# Shaping a nanobody against a universal stress protein

An arginine, long and positively charged, projects from a strand of the universal stress protein of Arcanobacterium. That strand, a neighbouring helix and the adjoining loops formed the site for the nanobody examined here. All structures and binding effects described below were inferred by computation, and none was observed in an experiment.

Target sequence: MTVLIPVRASDLECEAINFGIEYVQTHNEQLRVFLDFASMPQDFANLAEYIQEQIGNLTQKLADAGVDFRVDPVLNGEDLVEKIAAVVDPHGTDTVIVTLKSKTSQVKVQLGSQIQRILLDVPCSVLVRRPSVPDLSAK

Starting nanobody: EVQLVESGGGLVQAGGSLRLSCAASGSSFNILEMGWYRQAPGKQRVVVASIFLNGEPNYSNSVKGRFTISRDNAKNTVYLQMNSLKPEDTAVYYCWLQGLSGQEYWGQGTQVTVSS

Predicted starting complex, target first:
């Protein structure tokens, strides 16, 4: 059984990774993170170094958390949803975790087109998270 | 043109070990990841293990703890040490390489057969 999480390469500190770590620790499962670089310009200066750095940072974070993990980069020209669907066992117990996006500073959420595609095209259970609401009453 | 040359496959009894190697040759190339996929008869080709250019290993769930991947950057060669082999590990093992622009290269495959 594997827990699969898509993550933007620029957002390694996102709530989704932390939730995924905690989730697999509780269930003793493998965490498989799809690290999405697909929107990055290929002519971006230091792109090769950036990809290596983000992969290294993510693997270190997951190793430090002591979880069983695999990292799958999604490069320019590849399709995130197709890569996830290709690894899922349609008769197994894999779970994809996705997080809805907030609109600006409002609590309302959006169901983005990639999440819609995951719901329709990936043959496994999908756990849909709402993003955390900031605690503005603290300090 | 990148060429991938595998070696080290063969027949082994259950509980035994094999070491696969794959050497990449050809034009200079920005390699992101090298490793192995395997395909059992009647099954789809699935990832076994891979290693990033920075040396971080990347394992499938079914082989973690039994297989070890390593890399010799000076030789552009990747190695798969397969221990505690089971009949379920019987497959054609394909060397695989992905570049930083998403391009993929595949070896011709090497047979690994684990007898009970």
């Amino acid at each position: 059984m594997t827990v699969l999480i898509p993550v933007r390469a620029s957002d390694l500190e996102c709530e989704a990774i932390n939730f995924g770590i905690e989730y697999v620790q509780t269930h003793n499962e493998q965490l498989r993170v799809f690290l999405d670089f697909a929107s990055m310009p290929q002519d971006f200066a230091n792109l090769a170094e950036y990809i290596q750095e983000q992969i290294g940072n993510l693997t270190q974070k997951l190793a430090d958390a002591g979880v069983d993990f695999r990292v799958d980069p999604v490069l320019n020209g590849e399709d995130l949803v197709e890569k996830i669907a290709a690894v899922v066992d349609p008769h197994g117990t894999d779970t994809v975790i996705v997080t809805l996006k907030s609109k600006t500073s409002q609590v309302k959420v959006q169901l983005g087109s990639q999440i819609q595609r995951i719901l329709l095209d990936v043959p496994c259970s999908v756990l849909v998270r709402r993003p955390s609401v900031p605690d503005l009453s603290a300090k | 043109e990148v060429q991938l040359v595998e070696s080290g496959g063969g027949l082994v009894q259950a509980g035994g070990s094999l070491r696969l190697s794959c050497a990449a040759s050809g034009s200079s190339f920005n390699i992101l990841e090298m490793g192995w996929y395997r395909q059992a008869p009647g099954k789809q080709r699935v990832v076994v293990a891979s290693i990033f250019l920075n040396g971080e290993p990347n394992y499938s769930n079914s082989v973690k703890g039994r297989f070890t991947i390593s890399r010799d950057n000076a030789k552009n060669t990747v190695y798969l040490q397969m221990n505690s082999l089971k009949p379920e590990d019987t497959a054609v093992y394909y060397c695989w390489l992905q570049g930083l622009s998403g391009q993929e290269y595949w070896g011709q495959g090497t047979q690994v057969t684990v007898s009970s």

Residues are numbered sequentially along each chain, not by an antibody scheme. Every substitution was made in the nanobody, and each mutant was built on and compared with the running best, initially the starting design.

## The strand and the loops around it

The first mutant was I31F/N58I. Ile31 in CDR1 had no steady target contact, whereas Asn58 in CDR2 packed against the target's Arg70 and hydrogen-bonded to it and to the backbone of Val71. The pair was strongly disfavored by the calculation, and no reliable pose emerged. Isoleucine cannot form side-chain hydrogen bonds, a plausible cause, although Phe31 may have contributed.

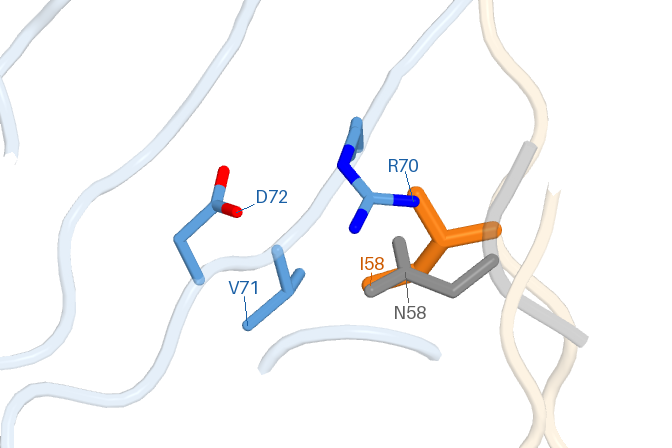
N58I, laid onto the earlier pose, near target Arg70, Val71 and Asp72, with the old side chain gray, the new one orange and the target's residues blue. These views use one predicted model apiece and draw its polar contacts as dashes; some don't hold up in repeat predictions, and the text doesn't count them.

N58E/G102R changed the same asparagine along with a CDR3 glycine that grazed the target's Leu75. This mutant was predicted to bind far more weakly and could not be placed with confidence. Glutamate might seem a natural partner for the target's Arg70, but it is longer than asparagine and lacks the amide donor. Losing a flexible glycine could also have mattered.

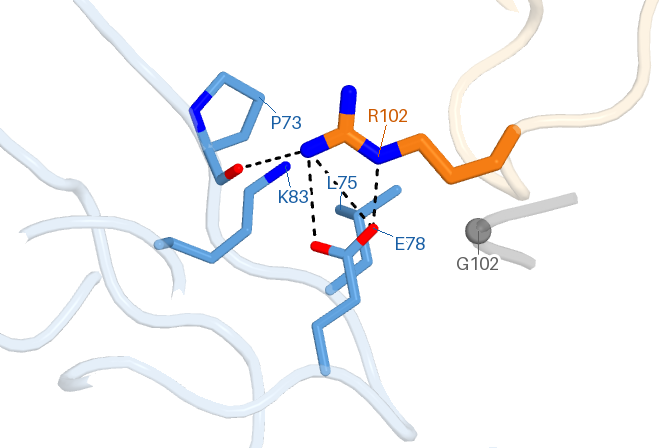
G102R beside target Pro73, Leu75, Glu78 and Lys83.

N54Y/S101L/G102L enlarged three peripheral residues, which had only brushed the target's Gly56, Asn76 and Leu75, respectively. The combination underperformed badly in silico, with no dependable pose. Crowding or altered loop shapes are possible explanations, but no single substitution could be blamed.

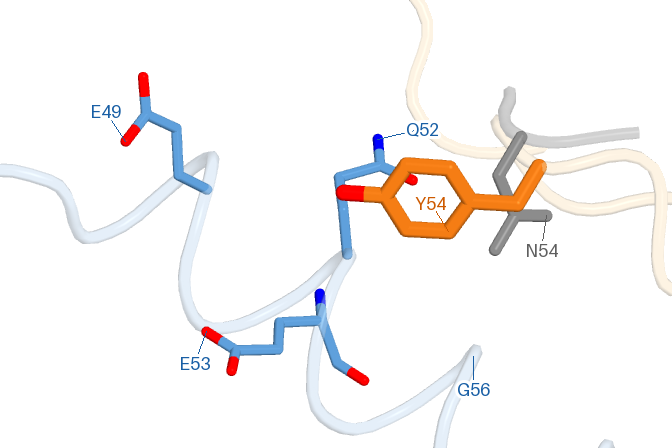
N54Y, laid onto the earlier pose, near target Glu49, Gln52, Glu53 and Gly56.

## CDR2 between helix and strand

L53E/E56N replaced two CDR2 residues resting on the target helix, Leu53 against Gln52 and Glu56 against Thr59. It was computed to be highly unfavorable, and the binding geometry became uncertain. Both replacements offered less nonpolar surface, and Glu53 would have brought negative charge toward a helix already bearing glutamates.

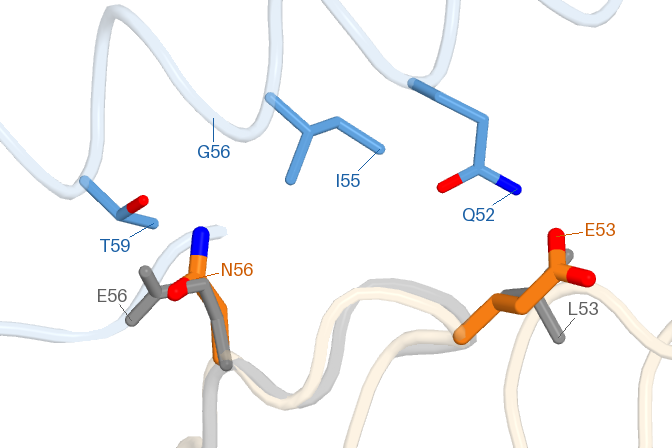
L53E and E56N, laid onto the earlier pose, with target Gln52, Ile55, Gly56 and Thr59.

In S50D/Y59W, both original CDR2 residues lay at the fringe of the target's Arg70, and Tyr59 also skimmed its Gln30. The mutant was predicted to bind more weakly. Asp50 did form a salt bridge with Arg70 and Trp59 packed on the target's Phe69, but the nanobody's Lys64 stopped packing against the target's Asp68. The new contacts may not have repaid that loss or the cost of stripping water from a carboxylate.

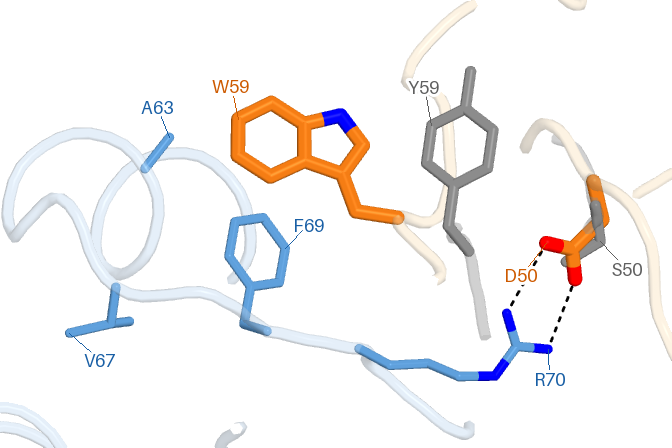
Y59W and S50D with target Ala63, Val67, Phe69 and Arg70.

F52Y added a hydroxyl to the CDR2 ring that lay against the target's Ile55 and Pro73. The calculation disfavored it heavily and yielded no trustworthy pose. With this pose and these neighbouring residues, the hydroxyl may have had neither room nor a partner.

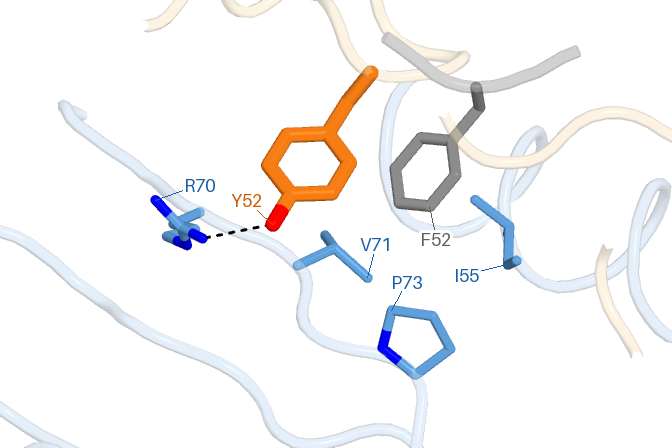
F52Y among target Ile55, Arg70, Val71 and Pro73.

L53T shortened the side chain that packed on the target's Gln52. It underperformed in silico, again without a well-defined pose. Because this substitution stood alone, it suggested that position 53 needed more reach and nonpolar bulk than threonine supplied.

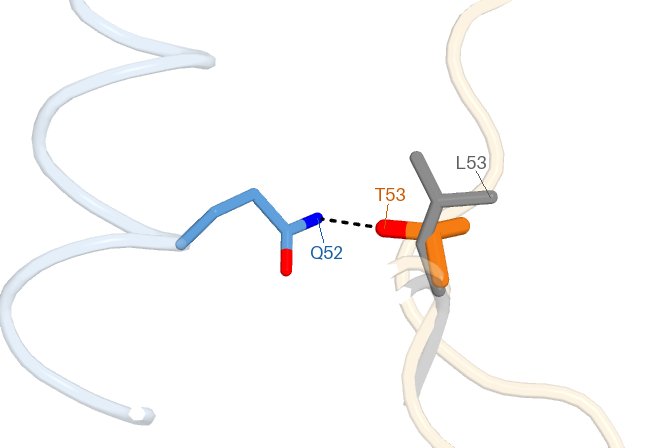
L53T next to target Gln52.

## CDR3 and its polar partners

Q98R altered a CDR3 glutamine that packed on the target's Leu75 and hydrogen-bonded to its Glu78. The mutant was predicted to bind more tightly and became the running best. Arg98 kept the packing, formed a salt bridge with Glu78 and donated a hydrogen bond to the backbone of the target's Pro73. These gains apparently outweighed the like charge of the target's nearby Lys83.

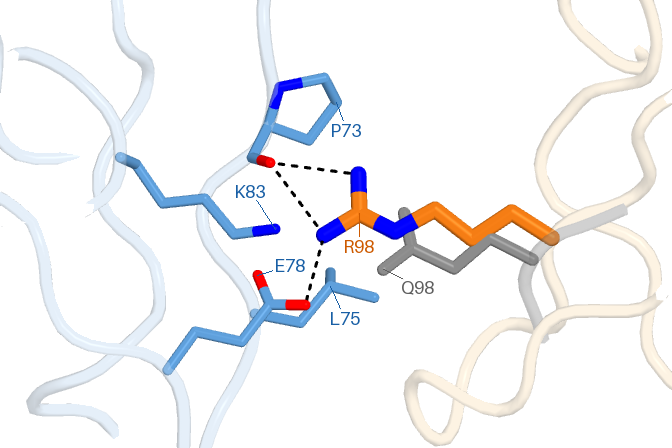
Q98R with target Pro73, Leu75, Glu78 and Lys83.

N58D/R98S replaced both that arginine and the asparagine bonded to the target strand. The result was computed to be very unfavorable, with no credible pose. Serine could not supply the charge or reach of Arg98, and aspartate kept the shape of Asn58 without its side-chain donor. Either loss could have been responsible.

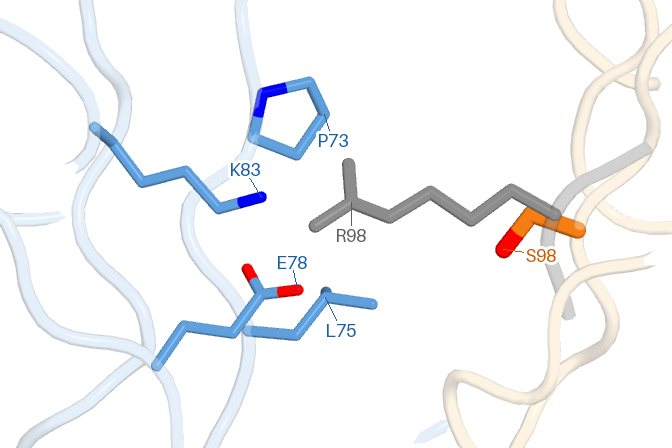
R98S, laid onto the earlier pose, near target Pro73, Leu75, Glu78 and Lys83.

L100Y changed the CDR3 leucine lying against Ala48 and Ile51 of the target. Predicted binding was essentially unchanged, so leucine was retained. Tyr100 preserved those contacts and also packed against and hydrogen-bonded to the target's Gln52. An exposed hydrogen bond often merely replaces one to water, which may explain the lack of benefit.

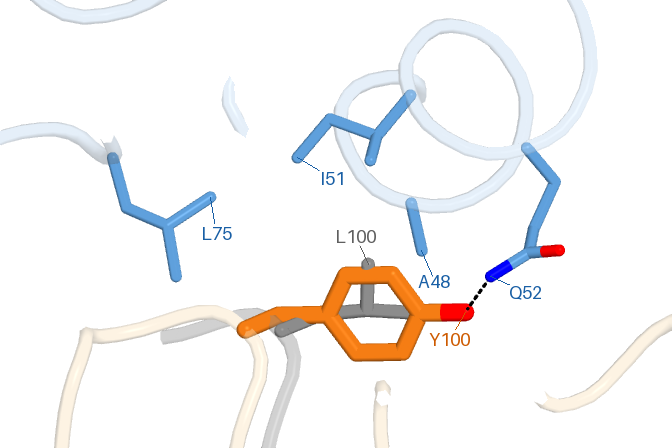
L100Y with target Ala48, Ile51, Gln52 and Leu75.

## The margins of the interface

Y59H replaced a CDR2 tyrosine that, in the running best, made a backbone hydrogen bond to the target's Gln30. It was favored by the calculation and carried forward. His59 only grazed the target's Gln30, Phe69 and Arg70, but the nanobody's Glu33 gained a salt bridge with Arg70. The benefit may therefore have been indirect, with the smaller ring letting the surfaces settle differently.

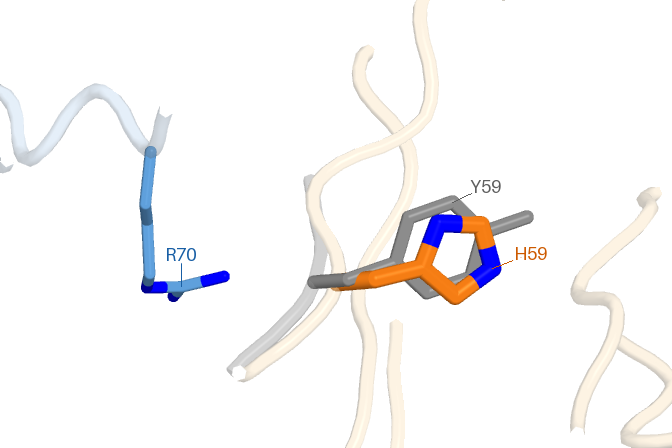
Y59H near target Arg70.

M34I/E56V combined a CDR1 position lacking steady target contact with a glutamate that by then scarcely reached the target's Thr59. This mutant outperformed the running best in silico and replaced it. Val56 packed on Thr59, while Ile34 stayed out of the interface. The nanobody's Asn61 gained a backbone hydrogen bond to the target's Gln30, although the Glu33 salt bridge disappeared. Valine plausibly suited the threonine's methyl group, but an internal effect of Ile34 could not be excluded.

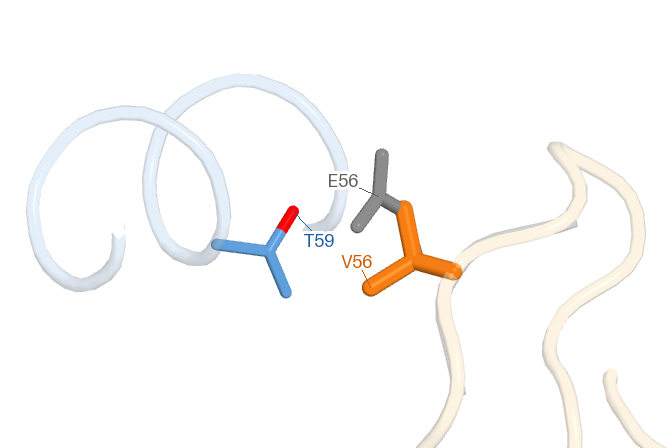
E56V against target Thr59.

N30L/W96G/S101D changed Asn30 in CDR1 and Trp96 in CDR3, neither in steady contact with the target, and Ser101, which brushed its Leu75. The calculation disfavored the trio, and it was set aside. Leu30 just reached the target's Ala48, and Gly96 and Asp101 made no lasting contact. The contacts did not explain the decline.

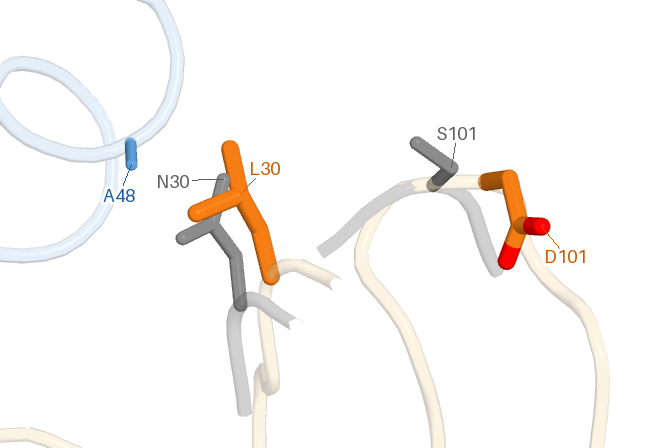
N30L and S101D, shown with target Ala48.

## The helix face and its surroundings

L53F put an aromatic ring in place of the leucine on the target's Gln52. The calculation found little difference, and the running best stood. Phe53 extended the packing to the target's Ile55, but hydrogen bonds were lost from the nanobody's Ser50 to target Arg70 and from its Asn61 to target Gln30. Gain and loss may have cancelled.

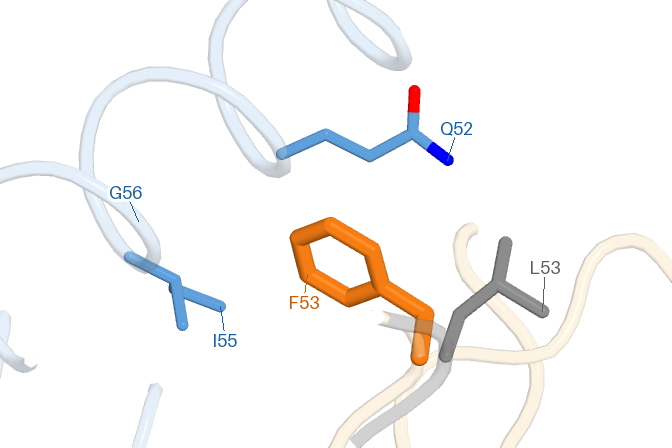
L53F with target Gln52, Ile55 and Gly56.

F52Y/L53F/P57T changed three CDR2 residues together. Phe52 had packed on the target's Ile55, Val71 and Pro73, Leu53 had packed on its Gln52, and Pro57 had no steady contact. The mutant was predicted to bind more tightly, and all three substitutions were kept.

The pose shifted. Tyr52 now packed on the target's Thr59 and Phe69 and hydrogen-bonded to the backbone of Val71, Phe53 covered its Gln52 and Ile55, and Thr57 skimmed its Ala63 and Phe69. The target's Arg70 traded hydrogen bonds with the nanobody's Ser50 and Asn58 for a salt bridge with Glu33 and a hydrogen bond with Tyr37. The nanobody's Leu32 moved from target Leu75 to Ile55. Removing the proline may have let the loop find a partner for the tyrosine hydroxyl, though no substitution could be credited alone, and the background had changed since F52Y was first tested.

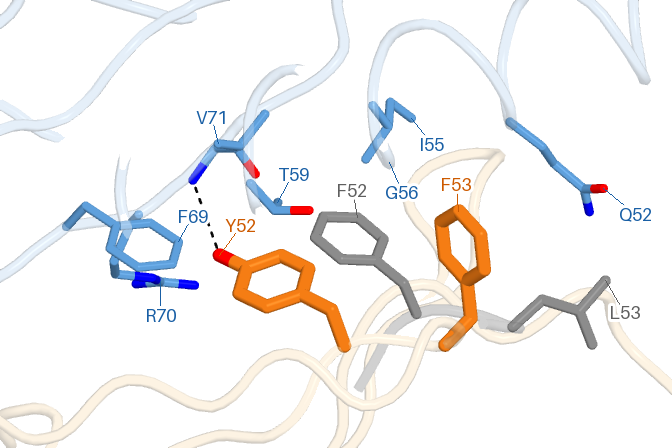
F52Y and L53F with target Gln52, Ile55, Gly56, Thr59, Phe69, Arg70 and Val71.

N30L/W96G was then made in the shifted pose, where Asn30 lightly touched the target's Gln52 and Trp96 its Arg70. The pair was computed to be favorable and entered the running best. Leu30 remained marginal and Gly96 made no steady contact, so the contacts offered no clear explanation. Removing the indole might have given Arg70 more room. The contrast with N30L/W96G/S101D cast suspicion on Asp101, but the two backgrounds differed.

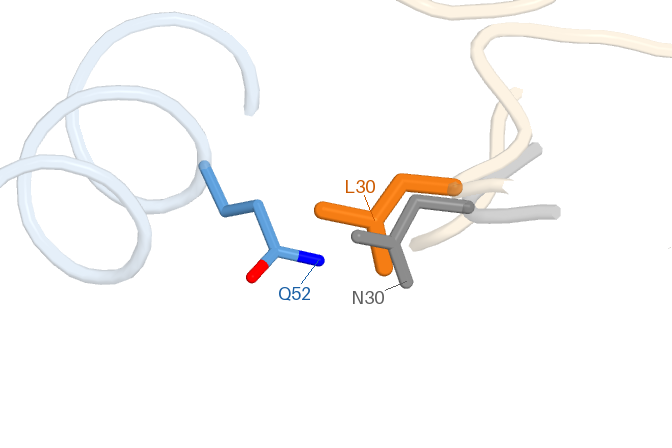
N30L near target Gln52.

N58K replaced an asparagine that now packed on the target's Asp68 and Phe69, hydrogen-bonding to Asp68 and to the Phe69 backbone. It underperformed in silico and was not kept. Lys58 retained the Phe69 contacts but lost those with Asp68, despite the opposite charges. The nanobody's Leu30, Arg98 and Leu100 gained some packing, yet Glu33, Tyr37 and Val47 lost interactions with the target's Arg70. The long cationic side chain probably disturbed an arrangement that the compact, neutral amide had fitted.

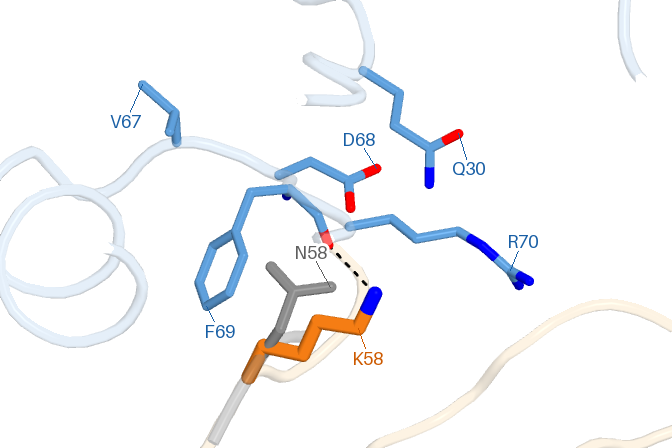
N58K with target Gln30, Val67, Asp68, Phe69 and Arg70.

## What the target asked of a binder

The best design overall carried N30L/M34I/F52Y/L53F/E56V/P57T/Y59H/W96G/Q98R. It had a confidently modelled interface and was predicted to bind far more tightly than the starting nanobody.

Final nanobody: EVQLVESGGGLVQAGGSLRLSCAASGSSFLILEIGWYRQAPGKQRVVVASIYFNGVTNHSNSVKGRFTISRDNAKNTVYLQMNSLKPEDTAVYYCGLRGLSGQEYWGQGTQVTVSS

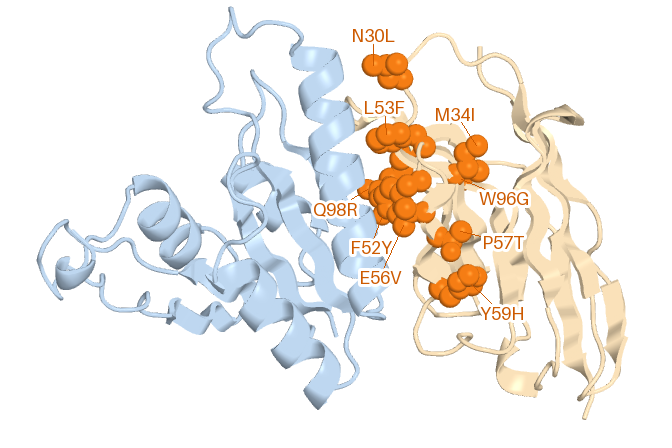
The whole final complex, with the target pale blue, the nanobody pale orange and the side chains that differ from the start as orange spheres.

Along the target strand, the predictions favored well-placed polar groups. In the final model, the target's Arg70 was held by the nanobody's acidic Glu33, the hydroxyl of Tyr37 and packing from Val47. The nanobody's Asn58 bonded to target Asp68 and the Phe69 backbone, and every mutant that replaced it was disfavored, though only lysine was tested alone. Arginine was favored at position 98, where it finally paired with target Asp72 and the Val71 backbone, despite the nearby target Arg32 and Arg70.

Along the helix, the predictions favored nonpolar and aromatic side chains. The nanobody's Leu32 covered target Ile55 and Pro73, leucine or phenylalanine at position 53 covered Gln52, and Val56 lay on Thr59 and Gln60. Tyr52 bridged helix and strand, but was favored only in the remodelled CDR2.

The calculations argued against a small polar residue at position 53, against enlarging several peripheral loop residues at once, and against adding a charge merely because the opposite charge lay nearby. They favored new contacts only in the context of the whole interface, where a gain at one position could be offset by a loss at another.